A binder for this site on a Paramecium OTU domain-containing protein faces a mixed chemical problem. The surface combines nonpolar side chains, acidic and basic groups, and exposed backbone, so covering it means burying hydrocarbon while replacing the hydrogen bonds that polar atoms make with water.

Target sequence: MIDVKGDGNCLFRCVALALQGTQNTHHDFRLMCANIIQENQTLFKDKIHQGMLKQYDPQKDVFQQYVQQVQNGQIMGGLIELQALSLGLNVEFNVEGIGNKLLDIGLSHNPKKQIELCRIKNDKYKDGHYMFKKIHKIKKKK

Starting minibinder, 86 residues: QSIRMKNLTDEQVKEIIKIPSPNDLYTIVFHLKQQATDKEVKKFIKALKEFVAGIDGELKGYTEEEKEEIKNVRLELIAELEERLQ

All structures and effects on binding are computed estimates, and none has been tested experimentally. Residues belong to the binder unless assigned to the target, and the parent is the best design at each point.

Initially, Ser2 and Arg4 pair their backbones with target Gly106 and Asp104, and Arg4 forms a salt bridge with target Glu92. Helix 2 covers target Leu79 and reaches the target segment from Asp46 to Met52.

## Mutant 1

Combining p.Lys33Thr, p.Glu40Gln and p.Gly57Glu likely makes a much looser binder than the parent. None of these helical positions holds a steady target contact before or after. The binder nevertheless shifts, losing the Ser2 hydrogen bond to target Gln83 and moving Phe30 from target Asp46 and Lys47 to His49. Local contacts do not explain the shift.

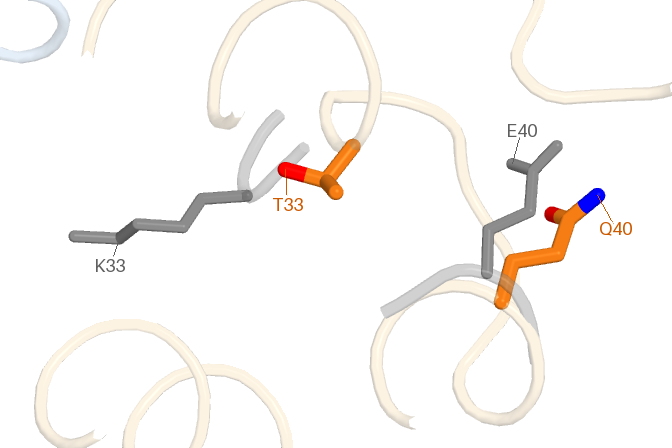
Substitutions p.Lys33Thr and p.Glu40Gln, with the old binder laid onto the new pose, show old side chains in gray and new in orange; target residues, elsewhere blue, are too distant to draw. These views use one predicted model apiece and draw its polar contacts as dashes; only those that persist from model to model count as bonds in the text.

## Mutant 2

Against the target, p.Tyr62Leu, p.Glu76Lys and p.Glu80Met are predicted to make a worse binder. In helix 4, Glu76 loses its hydrogen bond to target His49 and Glu80 its faint contact there, while loop position 62 no longer grazes target Lys121. Removing the acids near the histidine is a plausible cause, although no substitution is isolated.

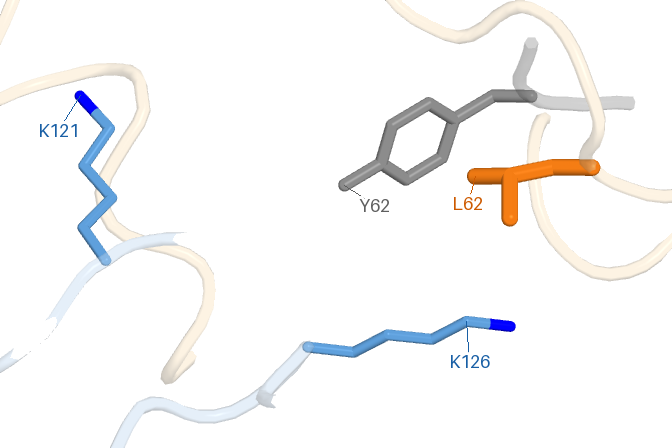
Substitution p.Tyr62Leu is shown with target Lys121 and Lys126.

## Mutant 3

Relative to the parent, p.Lys18Met leaves the modelled interaction neither stronger nor weaker. Both side chains only brush target Lys121 from helix 1, suggesting that the charge matters little. Glu15 gains a hydrogen bond to target Asn100 without evident benefit.

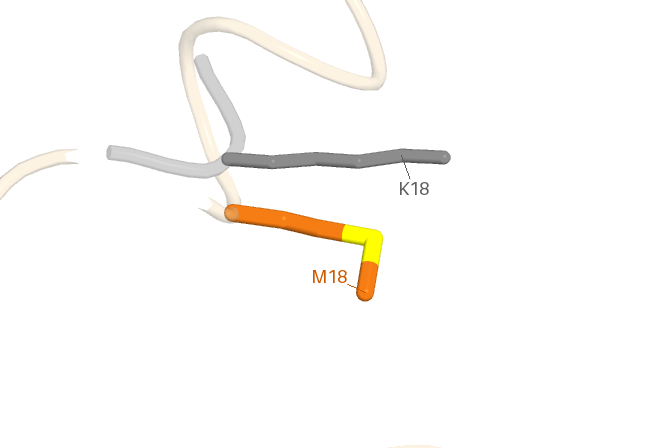
Substitution p.Lys18Met is shown with no target residue near enough to draw.

## Mutant 4

Substitution p.Lys18Arg likely makes the binder neither tighter nor looser. Arginine keeps both the positive charge and the marginal contact with target Lys121, consistent with a tolerant position at the rim of the interface.

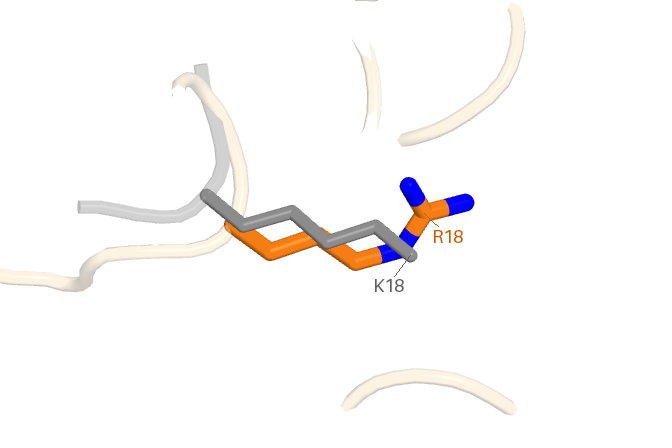
Substitution p.Lys18Arg appears with no target residue in drawing range.

## Mutant 5

Against the target, p.Ile3Arg is expected to make a far worse binder. Ile3, in the N-terminal loop, lightly touches target Leu79, Gln83 and Asp104, whereas the mutant cannot be placed reliably. A long, charged side chain here may disturb the backbone pairing on either side.

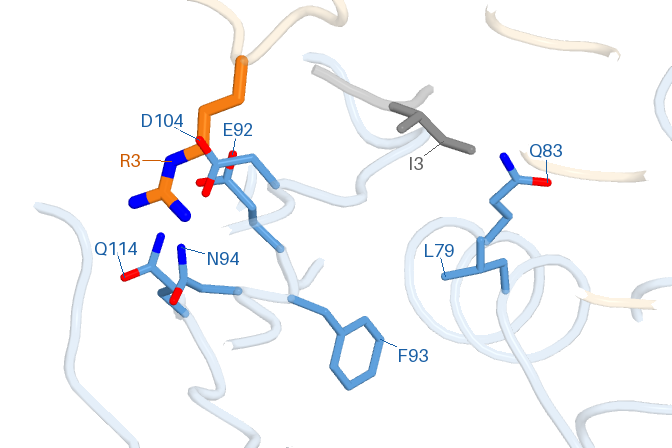
Substitution p.Ile3Arg is laid onto the parent's pose near target Leu79, Gln83, Glu92 and Asp104.

## Mutant 6

Relative to the parent, p.Glu11Trp makes the predicted interaction much weaker. Glu11 in helix 1 only grazes target Lys101, yet the mutant has no dependable binding mode. Lost charge attraction or the bulk of the indole could contribute, but so slight a contact does not explain the size of the effect.

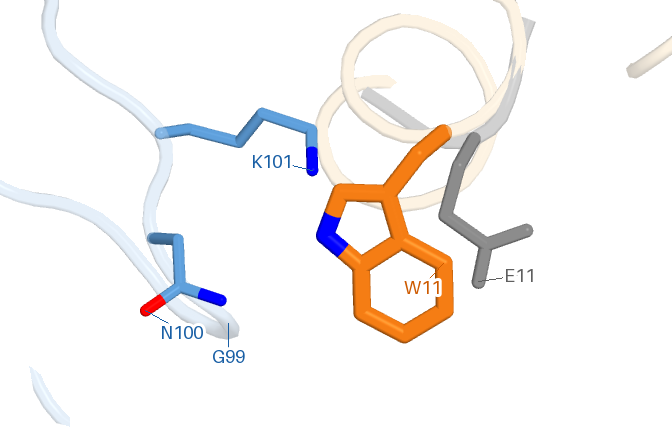
Substitution p.Glu11Trp is laid onto the parent's pose beside target Gly99, Asn100 and Lys101.

## Mutant 7

Together, p.Glu15Asn, p.Asp24Tyr and p.Glu76Thr likely make a much looser binder. In the parent, Asp24 of helix 2 rests against target Leu79 and hydrogen bonds to its backbone, Glu76 bonds to target His49, and Glu15 skims the target loop around Ile98. The mutant's placement is uncertain. Tyrosine is probably a poor substitute for a compact carboxylate facing backbone, but three acids disappear at once and their effects cannot be separated.

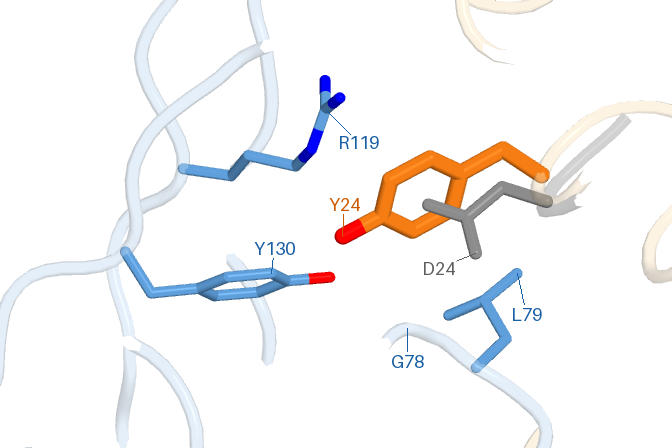
Substitution p.Asp24Tyr is laid onto the parent's pose with target Gly78, Leu79, Arg119 and Tyr130.

## Mutant 8

Against the target, p.Phe30Gln makes for a worse predicted binder. The Phe30 ring in helix 2 lies against target Asp46 and Lys47, which glutamine hardly reaches. A flat ring appears to cover these charged residues better than a flexible amide does.

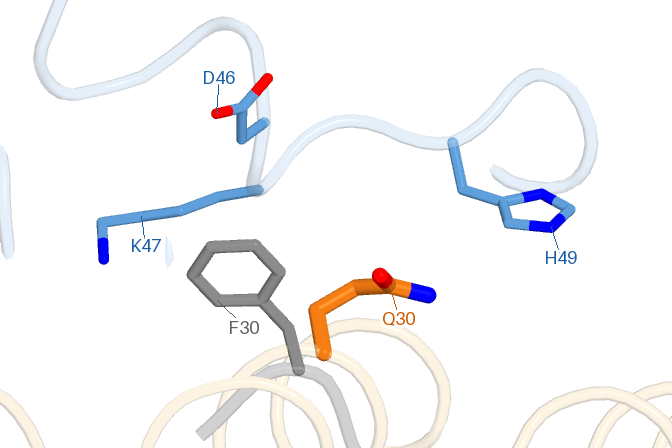
Substitution p.Phe30Gln is shown with target Asp46, Lys47 and His49.

## Mutant 9

Relative to the parent, p.Gln1Asn, p.Lys18Met and p.Phe30His make the computed interaction stronger, and all three are carried forward. His30 keeps a ring against target Asp46 while adding polarity that may suit this charged patch. Positions 1 and 18 still only brush target Gly106 and Lys121.

In helix 1, Gln12 gains a hydrogen bond to the target Lys101 backbone and contact with target Leu102, and Glu15 bonds to target Asn100. Because p.Lys18Met alone is neutral, His30 is a plausible contributor, but its effect is not isolated.

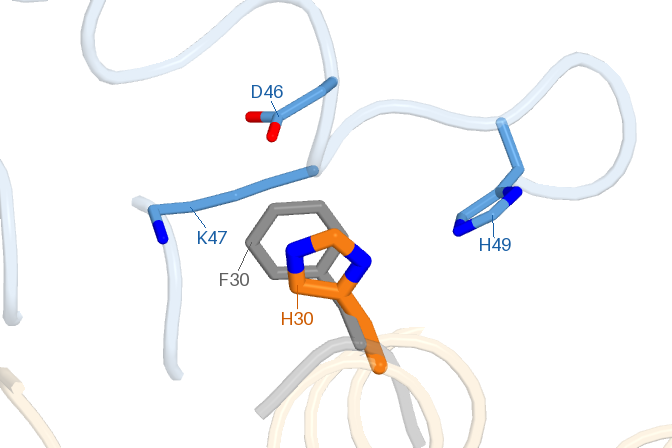
Substitution p.Phe30His is shown with target Asp46, Lys47 and His49.

## Mutant 10

Combining p.Ile16Val, p.His30Asn and p.Tyr62Phe likely makes a much looser binder than the new parent. There, Ile16 contacts target Leu102, His30 contacts target Asp46, and Tyr62 hydrogen bonds to the target Lys126 backbone. The mutant removes a methylene, a ring and a hydroxyl, respectively, and has no reliable placement. Any of these losses may contribute.

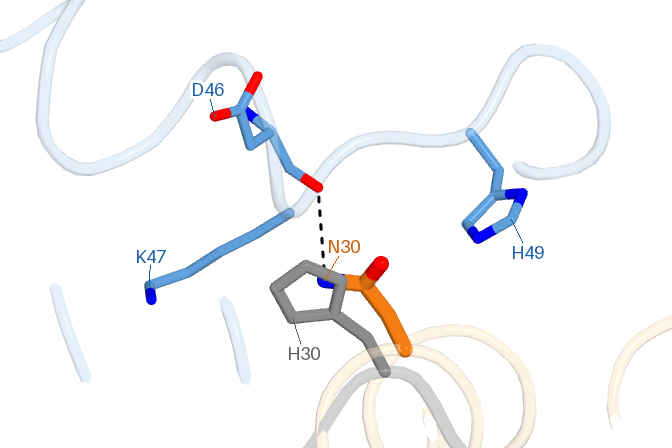
Substitution p.His30Asn is shown with target Asp46, Lys47 and His49.

## Mutant 11

Against the target, p.Met5Gly is predicted to make a far worse binder. Met5 rests on target Leu103, and without it no convincing complex emerges. Glycine removes nonpolar contact and adds flexibility, which may unsettle the N-terminal loop's pairing with the target strand.

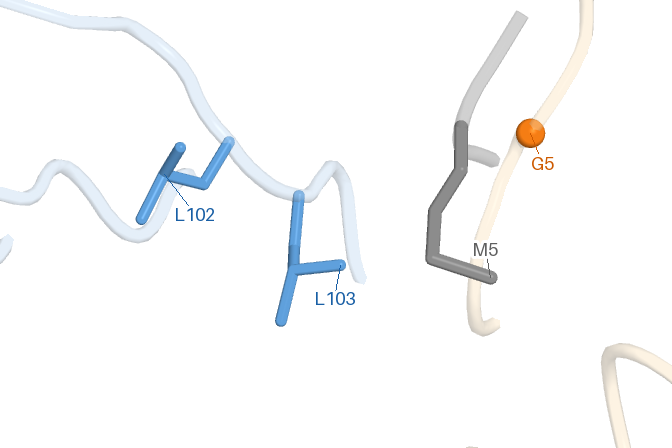
Substitution p.Met5Gly is laid onto the parent's pose beside target Leu102 and Leu103.

## Mutant 12

Relative to the parent, p.Glu15Ala weakens the modelled interaction. Glu15 now lies against target Gly97 and Leu102 and hydrogen bonds to target Asn100 and the target Ile98 backbone. Alanine retains only a faint contact with target Leu102, suggesting that this helix 1 position needs both reach and hydrogen bond acceptors.

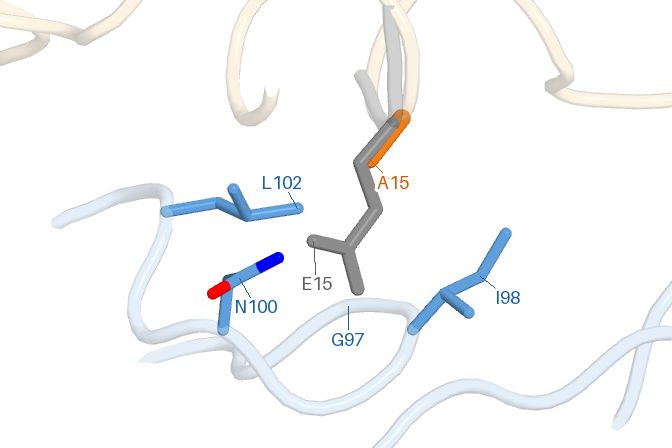
Substitution p.Glu15Ala is shown with target Gly97, Ile98, Asn100 and Leu102.

## Mutant 13

Substitution p.Pro20Phe likely makes a much tighter binder, and the mutant becomes the parent. Proline, in the loop between helices 1 and 2, only skims target Arg119 and Lys121. Phenylalanine settles against target Val95, Leu103 and Arg119, probably burying nonpolar strand surface that proline leaves uncovered. Neighbouring Ile19 gains contact with target Lys121, while Tyr26 loses contact with target Gly51.

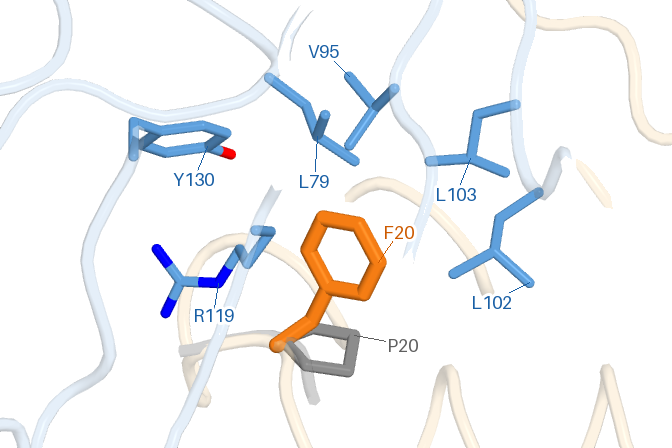
Substitution p.Pro20Phe is shown among target residues including Val95, Leu103 and Arg119.

## Mutant 14

Against the target, p.Glu69Lys leaves predicted binding essentially unchanged. Neither side chain engages the target steadily from this helix 4 position, which probably explains why charge reversal is tolerated.

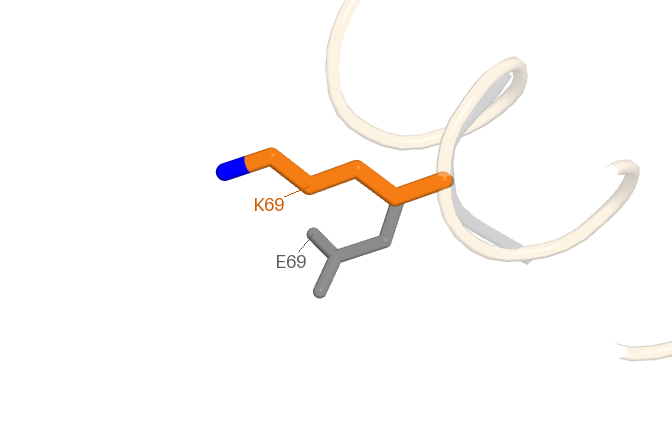
Substitution p.Glu69Lys is shown with no target residue near enough to draw.

## Mutant 15

Relative to the parent, p.Lys33Thr, p.Gly61Asn and p.Asn72Asp make the computed interaction neither stronger nor weaker. Helical positions 33 and 72 remain without steady target contacts, and Asn61 reaches from its loop just far enough to graze target Asp123 and Lys126. The parent is retained.

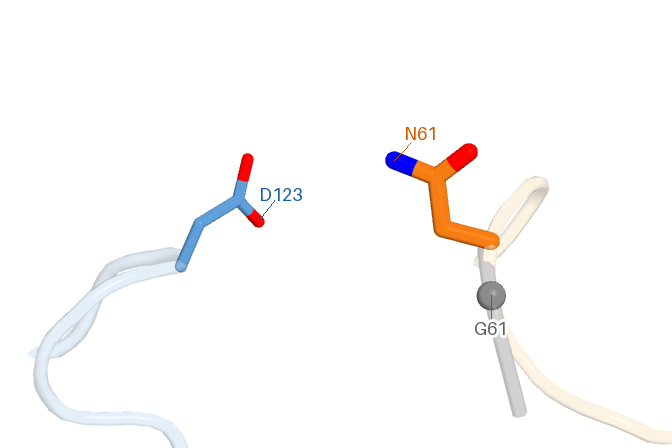
Substitution p.Gly61Asn is shown beside target Asp123.

## Mutant 16

Alone, p.Gly61Asn likely makes the binder neither tighter nor looser. Where glycine has no steady contact, asparagine hydrogen bonds to target Asp123, and Tyr62 gains contact with target Lys126. A peripheral hydrogen bond may merely replace one to water. The substitution is not kept.

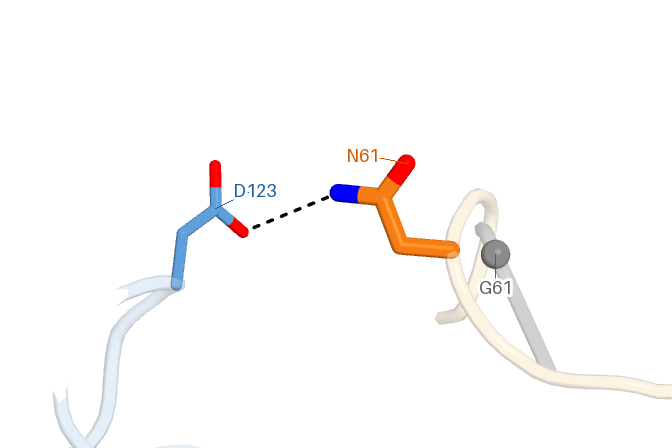
The single substitution p.Gly61Asn appears with target Asp123.

## Mutant 17

Against the target, p.Ile16Val, p.Phe20Tyr and p.Glu76Asn are expected to make a worse binder. Val16 still meets target Leu102, while Tyr20 keeps target Leu103 and Arg119 but loses Val95. Position 76 no longer brushes target His49, and Glu15 loses its bond to target Asn100. A hydroxyl may fit poorly in the nonpolar patch, although the other substitutions could also be responsible.

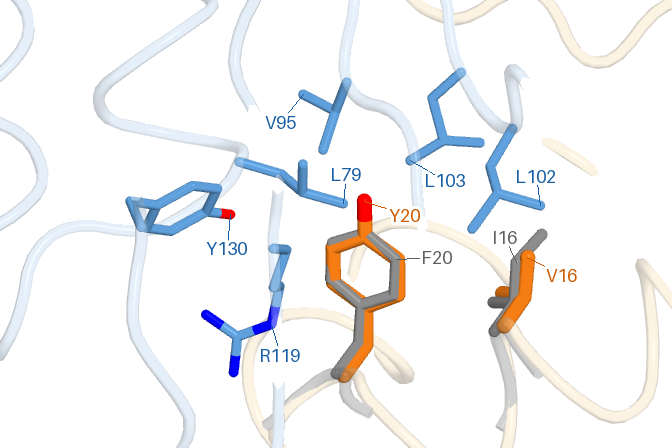
Substitutions p.Phe20Tyr and p.Ile16Val are shown with target residues including Val95, Leu102, Leu103 and Arg119.

## Mutant 18

Relative to the parent, p.Ile3Lys, p.Met18Glu and p.His30Phe weaken the predicted interaction. Lys3 loses the contact that isoleucine makes with target Gln83, and Ser2 disengages from target Gln83 and Leu107. Glu18 still grazes target Lys121, and Phe30 keeps target Asp46 and Lys47. The losses point to position 3, echoing p.Ile3Arg, without isolating it.

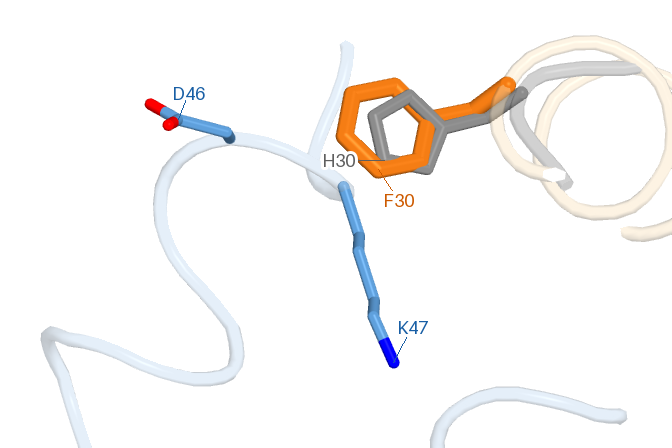
Substitution p.His30Phe is shown with target Asp46 and Lys47.

## What the predictions favor

The best design is mutant 13, which carries p.Gln1Asn, p.Lys18Met, p.Pro20Phe and p.Phe30His and is predicted to bind far better than the start, with a confidently modelled interface.

Final sequence: NSIRMKNLTDEQVKEIIMIFSPNDLYTIVHHLKQQATDKEVKKFIKALKEFVAGIDGELKGYTEEEKEEIKNVRLELIAELEERLQ

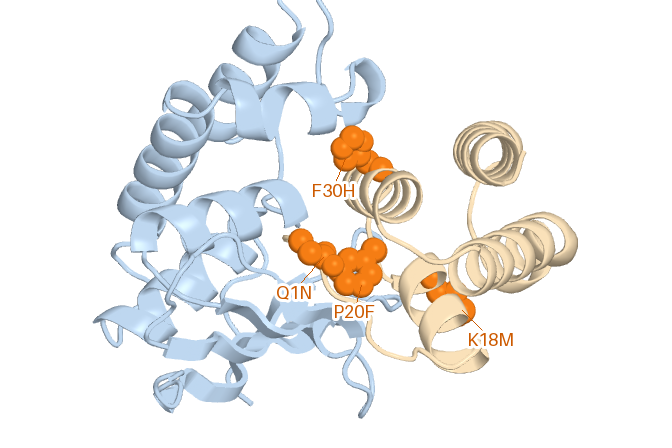
The final complex shows the target in pale blue, the binder in pale orange and the substituted side chains as orange spheres.

The predictions favor an N-terminal loop paired with the target backbone through Ser2 and Arg4, with Arg4 bridging to target Glu92 and nonpolar side chains at positions 3 and 5. In helix 1, they favor long polar side chains at 12 and 15 for the target loop from Ile98 to Lys101, with Ile16 against target Leu102. The clearest preference is for phenylalanine at 20, covering target Val95, Leu103 and Arg119. In helix 2, Asp24, Thr27 and Ile28 surround target Leu79, and position 30 favors a ring, histidine in the best design, against target Asp46 and Lys47.

The models argue against positive charge at 3, glycine at 5, tryptophan at 11, alanine at 15 and glutamine at 30. Tyrosine at 20 or 24 is also suspect, although each appears only alongside other substitutions. The changes tried singly at peripheral positions 18, 61 and 69 offer no predicted gain, even when they add a hydrogen bond.